User: The target is a bacterial peptidase C14 caspase domain-containing protein: MENFQCIAIGIDRYHFLAPLRYAVADAQVFARFLVEEAKTSFRQSLLLTDTSPYLNKLSTYPNRENLLAWLEKGDTRSSSPLWFFFSGYGMNYRGEDFLLPIDGNPNDIENTGISLRSLFESLQQQTTGQLCFSRF
The starting minibinder is: MRRLEEELRAARLPGEGRPVPFSIRFSPAPDRPNGGTLELAPVSRSRADRRAFLARLRRLYRAFARRLAR

This is the structural model for those sequences.
């Protein structure tokens, strides 16, 4: 009844945008809380930041390719409950919201961003219930 | 319950074509182990913001843990 999944993404130093100050730190706090304070057993715990070490043959660099790859593979057949966190830049373009990977270019958001619709649909597929939104 | 599309429209980022800092949190729902709660929030700007963030995580996890113990 355990074996959660944790995916935490935090990006301070973007390729095409002014740096943020606390996005990496917040992702680290999120992931560390789940491992150390919540005493949760994780089948997969992943931290992707501009400062994370490269683990094995898997890249933890938060570029678009890696983020999409993890979103496609995040739904394991075991239906493990998911904890997910992202901190970084987002952008609205033509009425659609996007998050920006580390290599996201705001002048080409459709090809270099990740739509929040795609993200939320992936997260929805990892639950048997409906998503409940909180704005706070 | 609202559909996902309705919630996506309600959670729009401010400003057309302008990158803004933001964060997303997704956690298992306290009353449904396979369900989820999605939150959009501003990024932390201070140590106090980070402490409040951690306090919220503790509350969410305790609520989730109590449901599992039942």
């Amino acid at each position: 009844m355990e074996n959660f999944q944790c995916i935490a993404i935090g990006i301070d130093r973007y390729h095409f945008l002014a740096p943020l100050r606390y996005a990496v730190a917040d992702a680290q706090v999120f992931a560390r809380f789940l491992v150390e304070e919540a005493k949760t057993s994780f089948r997969q715990s992943l931290l992707l930041t501009d400062t994370s070490p490269y683990l094995n043959k898997l890249s933890t660099y938060p570029n678009r390719e890696n983020l999409l790859a993890w979103l496609e593979k995040g739904d394991t057949r075991s239906s493990s409950p998911l904890w997910f966190f992202f901190s970084g830049y987002g952008m609205n373009y033509r009425g659609e919201d996007f998050l920006l990977p580390i290599d996201g270019n705001p002048n080409d958001i459709e090809n270099t961003g990740i739509s929040l619709r795609s993200l939320f649909e992936s997260l929805q597929q990892q639950t048997t219930g409906q998503l409940c939104f909180s704005r706070f | 319950m609202r559909r996902l599309e309705e919630e996506l429209r309600a959670a729009r980022l401010p400003g057309e074509g302008r990158p803004v800092p933001f964060s997303i949190r997704f956690s298992p729902a306290p009353d449904r182990p396979n369900g989820g709660t999605l939150e959009l929030a501003p990024v932390s700007r201070s140590r106090a913001d980070r402490r409040a963030f951690l306090a919220r995580l503790r509350r969410l996890y305790r609520a989730f843990a109590r449901r599992l113990a039942r």

Reply: All structures and outcomes here are model predictions, untested by experiment.

User: What does V20I/L38N do?

Reply: The modelled interface deteriorates, so the starting design remains the parent sequence. In the binder's first strand, I20 keeps the backbone hydrogen bond to target G90. In its second, N38 loses leucine's packing against target F120 and F133 and its backbone bonds to C132 and S134. Polar asparagine probably suits this aromatic patch poorly.

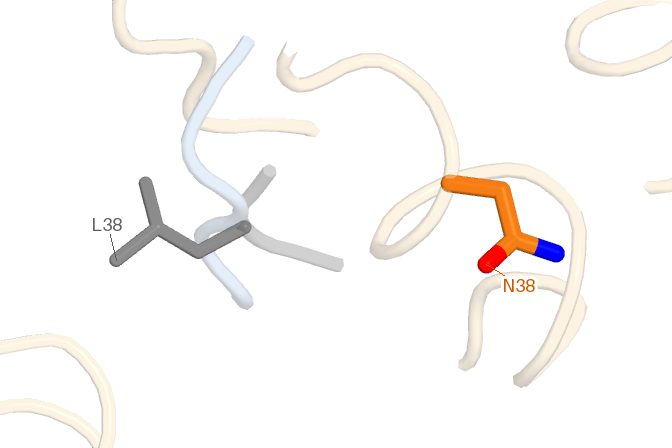
L38N is shown with the old binder overlaid on the new pose, the old side chain gray and the new orange, and no target residue (otherwise blue) near enough to draw. Dashes in these pictures mark polar contacts in a single prediction; only those that persist from model to model count as bonds in the text.

User: How about R58K/F64Y, in the second helix?

Reply: The modelled interface improves, and this becomes the parent sequence. K58 still rests on target F33 but gives up arginine's salt bridge to E37. The ring at binder position 64 moves from target F4 to P81 and W83, which may offer better packing, though neither mutation is tried alone.

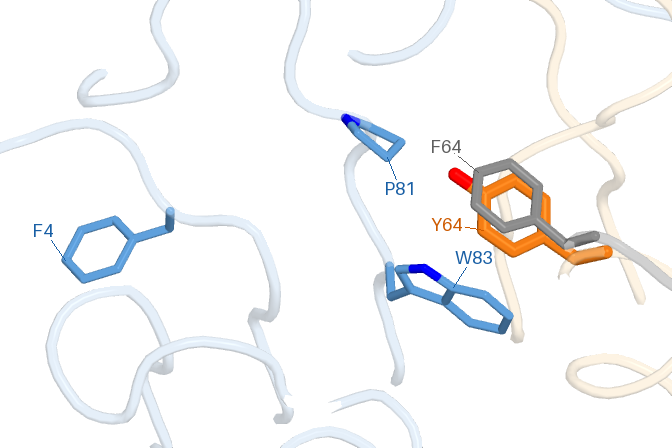
F64Y is shown with target F4, P81 and W83.

User: And A11R/R12Q?

Reply: The modelled interface is essentially unchanged, so the parent sequence stays. R11, in the first helix, touches target F133 as alanine does. In the following loop, Q12 preserves the hydrogen bond to the target's G95 backbone, which apparently needs no positive charge.

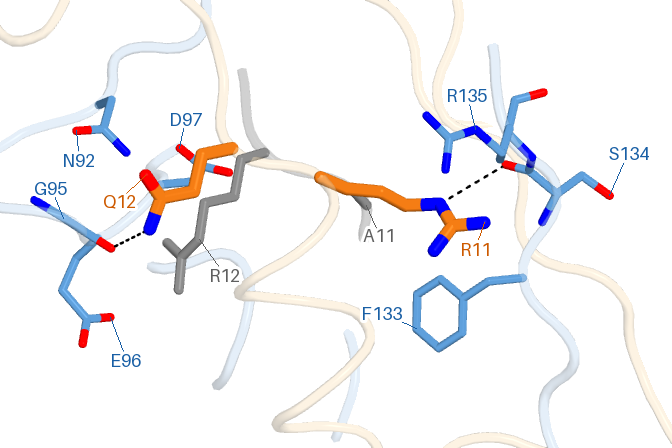
A11R and R12Q are shown near target G95, D97 and F133.

User: What happens with L4R/S46A?

Reply: This is expected to be a weaker binder and is dropped. L4, in the first helix, lies against target F120, whereas R4 only grazes Q124. Loop position 46 hardly reaches target Y22 either way, so lost hydrophobic packing is the likelier cause.

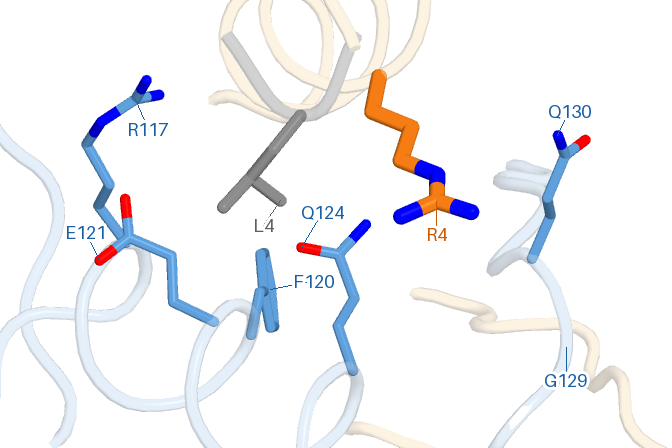
L4R is shown near target F120, E121 and Q124.

User: What about R25M/T37W, one in each strand?

Reply: The modelled interface holds about level, and the parent sequence is kept. Binder position 25 trades target F85 for F30, while W37 lies against C132 and S134, where threonine only brushes C132. The extra bulk brings no evident benefit.

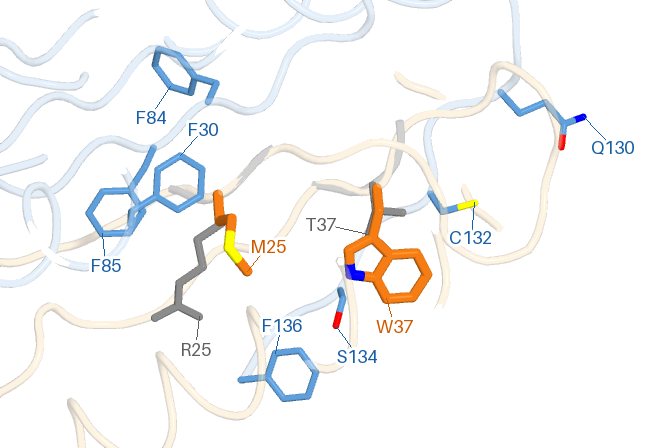
R25M and T37W are shown near target F30, F85, C132 and S134.

User: How does V20K/I24R/E39Q fare?

Reply: It is expected to be a much weaker binder and is discarded. No reliable pose emerges, so its contacts are unknown. In the parent sequence, V20 and I24 form backbone bonds with target G90 and F86, I24 also touches F84, and E39 skims S134. Adding two positive charges along this largely hydrophobic seam may disrupt the pairing.

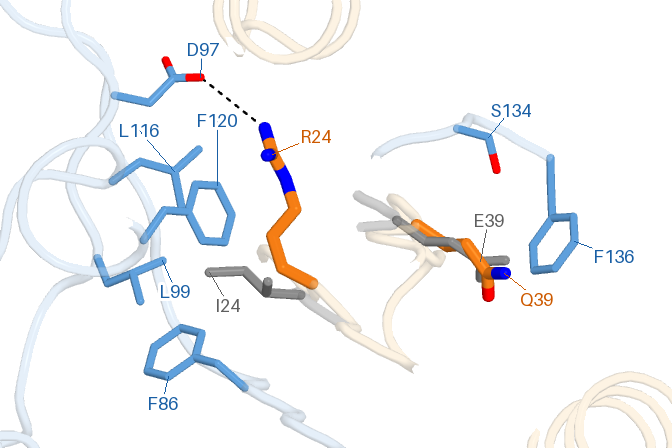
I24R and E39Q are shown near target F86, F120 and S134.

User: And S46M/L54M?

Reply: The modelled interface deteriorates, leaving the parent sequence in place. M46 remains marginal to target Y22. In the second helix, M54 keeps leucine's contact with target F33 and adds V29, so the contacts don't explain the decline.

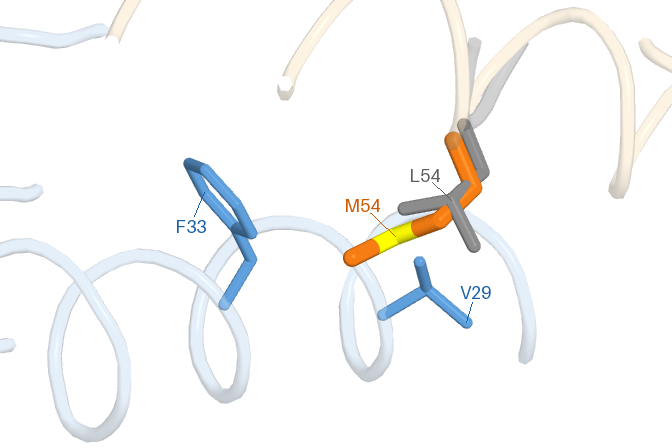
L54M is shown with target V29 and F33.

User: What comes of L8Y/S23N/P42W?

Reply: A much weaker binder is expected, and the mutations are set aside. L8, in the first helix, sits against target L116 and R117. Y8 keeps L116, loses R117, and reaches F120, F133 and D97, hydrogen bonding to the last. Strand residue N23 adds a bond to target S87, and loop position 42 stays out of contact. These gains leave the result unexplained, although tyrosine may crowd its site.

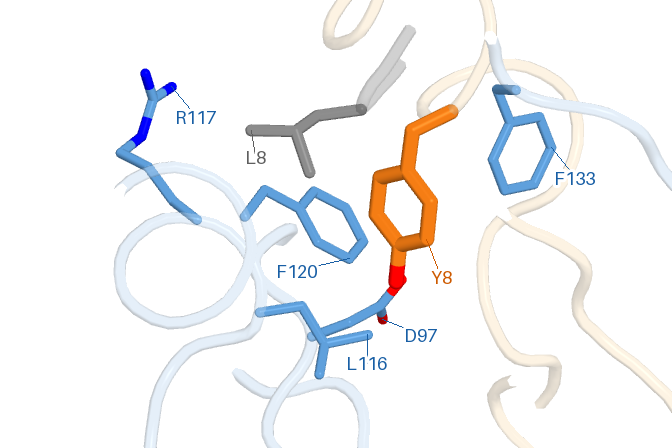
L8Y is shown with target D97, L116, R117, F120 and F133.

User: What about R12P/S46Q?

Reply: The modelled interface deteriorates sharply, so neither is kept. P12 loses the bond to the target's G95 backbone and only skims N92 and D97, while Q46 has no stable contact. Since glutamine is tolerated at binder position 12, proline's rigidity and lack of a hydrogen bond donor are plausible causes.

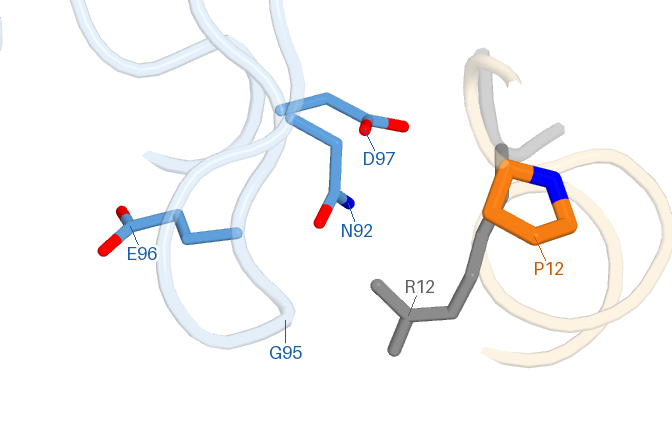
R12P is shown near target N92, G95 and D97.

User: How does E7V/R25S/R32L turn out?

Reply: This is expected to be a stronger binder and becomes the parent sequence. V7, in the first helix, touches target F120 as well as glutamate's partner F133. Loop residue L32 settles against target C132, where arginine only grazes Q130, and S25 largely lets go of F85. Binder A10 and A11 also gain aromatic contacts. Better hydrophobic coverage may be responsible, but the credit cannot be divided.

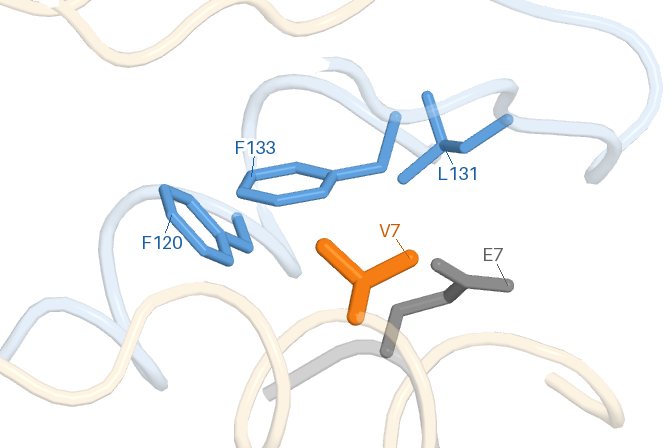
E7V is shown with target F120, L131 and F133.

User: And F22P/E39D/L54F?

Reply: The modelled interface deteriorates greatly, with no dependable pose, and the parent sequence stands. There, first-strand F22 nestles among target F86, Y89, G90, L99 and L116 and pairs with the G88 backbone. Proline removes both the aromatic ring and the backbone NH, making it the main suspect. However, E39's contact with target F136 and L54's with V29 and F33 may also suffer.

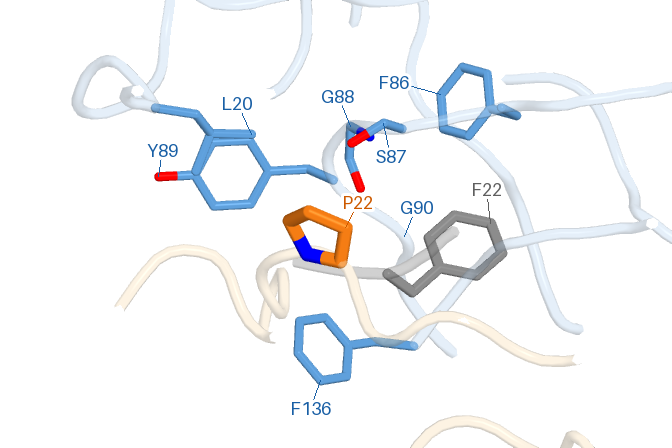
F22P is shown near target F86, G88, Y89 and G90.

User: What does A11W/L40M do?

Reply: It is expected to be a weaker binder and is not kept. W11 touches target F120 and F133, as alanine already does. Second-strand L40 lies against target F133 and R135 and forms backbone bonds with S134 and F136, whereas M40 only brushes that pair. The end of the strand seems to loosen.

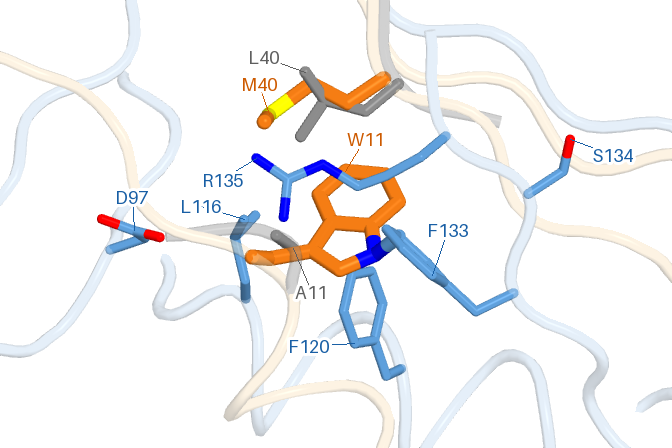
A11W and L40M are shown near target F120, F133, S134 and R135.

User: How about F26N/K58L?

Reply: A far weaker binder is expected, so the parent sequence is retained. First-strand F26 packs among target L82, L123, T127 and L131. N26 gives this up for contacts with W83 and F84 and extra hydrogen bonds to the target backbone, while L58 keeps F33 and adds F30. The new bonds probably cannot compensate for vacating a hydrophobic pocket.

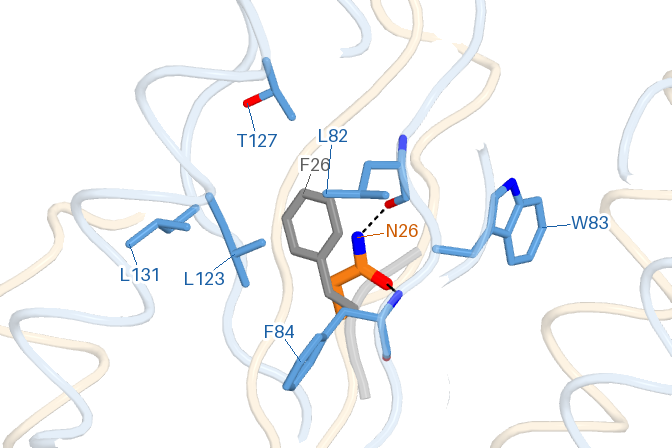
F26N is shown near target L82, F84, L123 and L131.

User: What happens with A10P/L13K?

Reply: The modelled interface deteriorates, and both are dropped. A10, in the first helix, touches target F133 and bonds to R135. Loop residue L13 rests on target G90, M91 and D97, also bonding to D97. Neither replacement holds a steady contact, perhaps because proline distorts the helix and lysine fits leucine's site poorly.

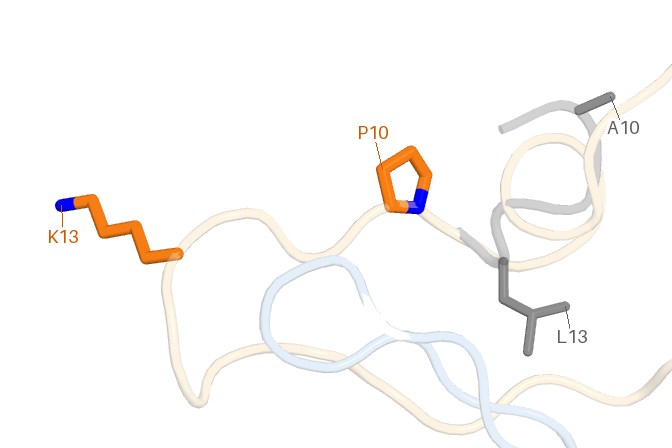
A10P and L13K are shown with the old binder overlaid on the new pose and no target residue near enough to draw.

User: And L54H/L57F, in the second helix?

Reply: Expected binding is weaker, so the parent sequence stays. H54 keeps target V29 but loses F33, while F57 adds L34 to leucine's contacts with F30, F33 and W83. Histidine may be too polar for this surface, or phenylalanine too bulky.

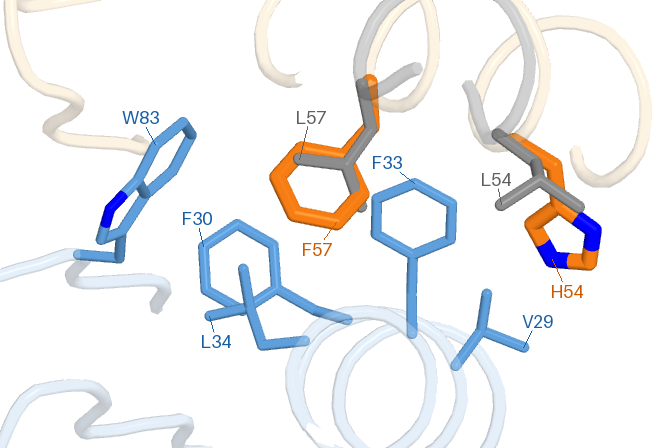
L54H and L57F are shown with target V29, F30, F33, L34 and W83.

User: What about L54M/Y61V?

Reply: The modelled interface deteriorates, and the pair is set aside. M54 keeps target V29, loses F33 and gains D26, F30 and F85. Further along the helix, V61 retains target F33 and W83 but exchanges A38 for L34. Losing tyrosine's broad ring may matter, though L54M also appears in an earlier unfavorable step.

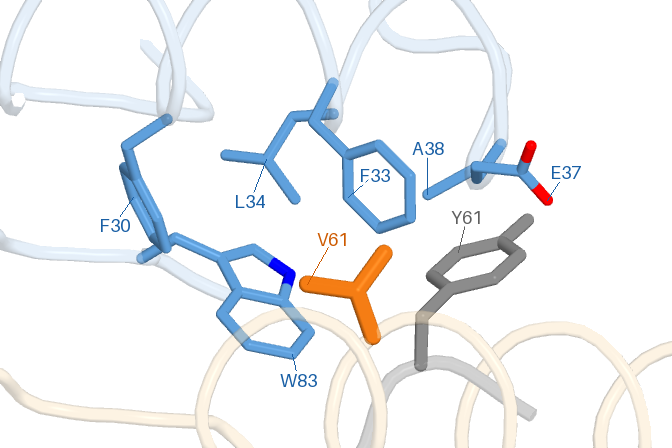
Y61V is shown near target F33, L34, A38 and W83.

User: How does I24V/T37V fare?

Reply: The modelled interface improves, making this the parent sequence. V24 preserves the backbone bond to target F86 and the packing against F120, and V37 only lightly touches target L131 and C132. Such similar contacts don't explain the gain, though valine is well suited to strands.

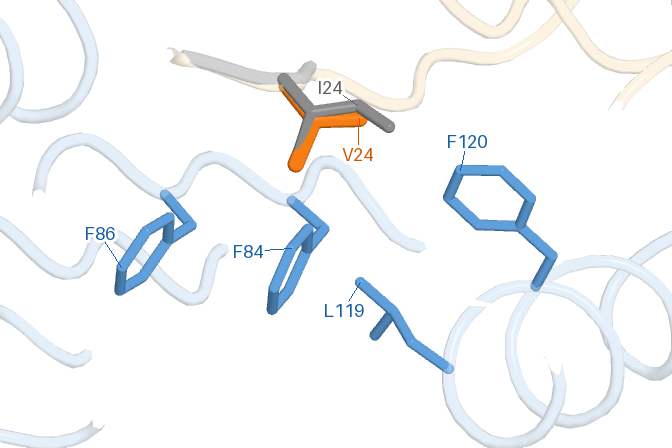
I24V is shown with target F84, F86, L119 and F120.

User: And L38I/R56L?

Reply: This is expected to be a much weaker binder and is discarded. I38 retains leucine's packing against target F120 and L131 and its backbone bonds, and second-helix L56 still touches F136. Elsewhere, binder R12 loses its salt bridge to target D97 and its bond to R135, but why is unclear.

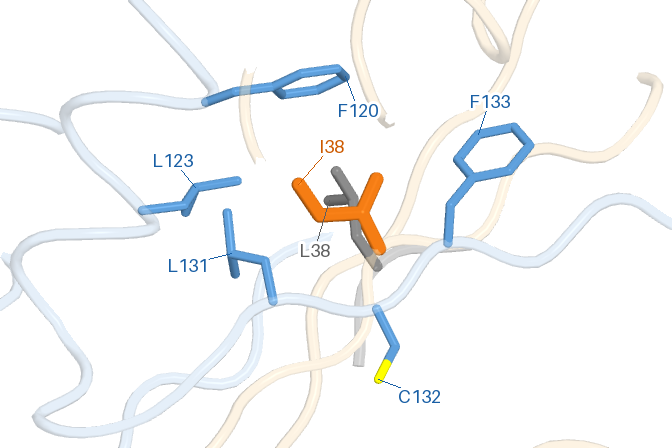
L38I is shown near target F120, L131, C132 and F133.

User: Which design is best overall, and what does this target want?

Reply: The best combines R58K/F64Y, E7V/R25S/R32L and I24V/T37V: MRRLEEVLRAARLPGEGRPVPFSVSFSPAPDLPNGGVLELAPVSRSRADRRAFLARLKRLYRAYARRLAR

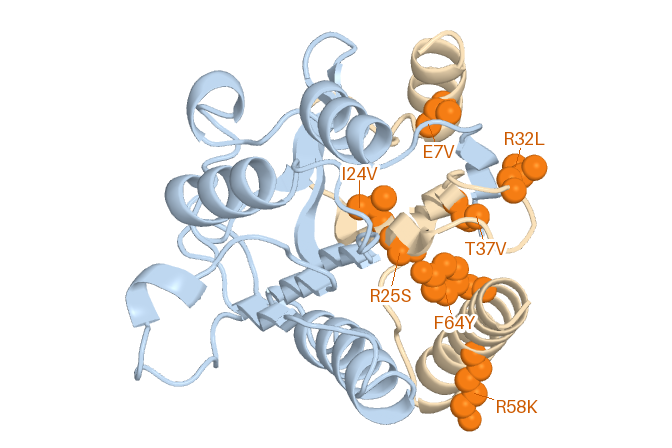
The final complex shows the target in pale blue, the binder in pale orange and the mutated side chains as orange spheres.

Its modelled interface is confident, and it is expected to be a much stronger binder than the starting design.

The predictions favor two binder strands that pair with the target's backbone, one along F84 to G90 and the other along Q130 to F136. These carry hydrophobic side chains: phenylalanine at binder positions 22 and 26, valine at 24, and leucine at 38 and 40. The binder's first helix covers the target patch around L116, F120 and F133 with aliphatic L4, V7, L8, A10 and A11. The next loop favors a hydrogen bond donor at 12 and leucine at 13. In the second helix, L54, L57, Y61 and Y64 together cover target V29, F30, F33 and W83. Binder positions 25 and 37 appear more tolerant.

Since mutations come in groups, individual preferences remain inferences. The predictions argue against proline at binder positions 10, 12 and 22, and against charged or polar residues at 4, 13, 24, 26 and 38. Even conservative replacements of the leucines at 38, 40 and 54 appear only in less favorable designs, and additional contacts alone do not reliably improve the modelled interface.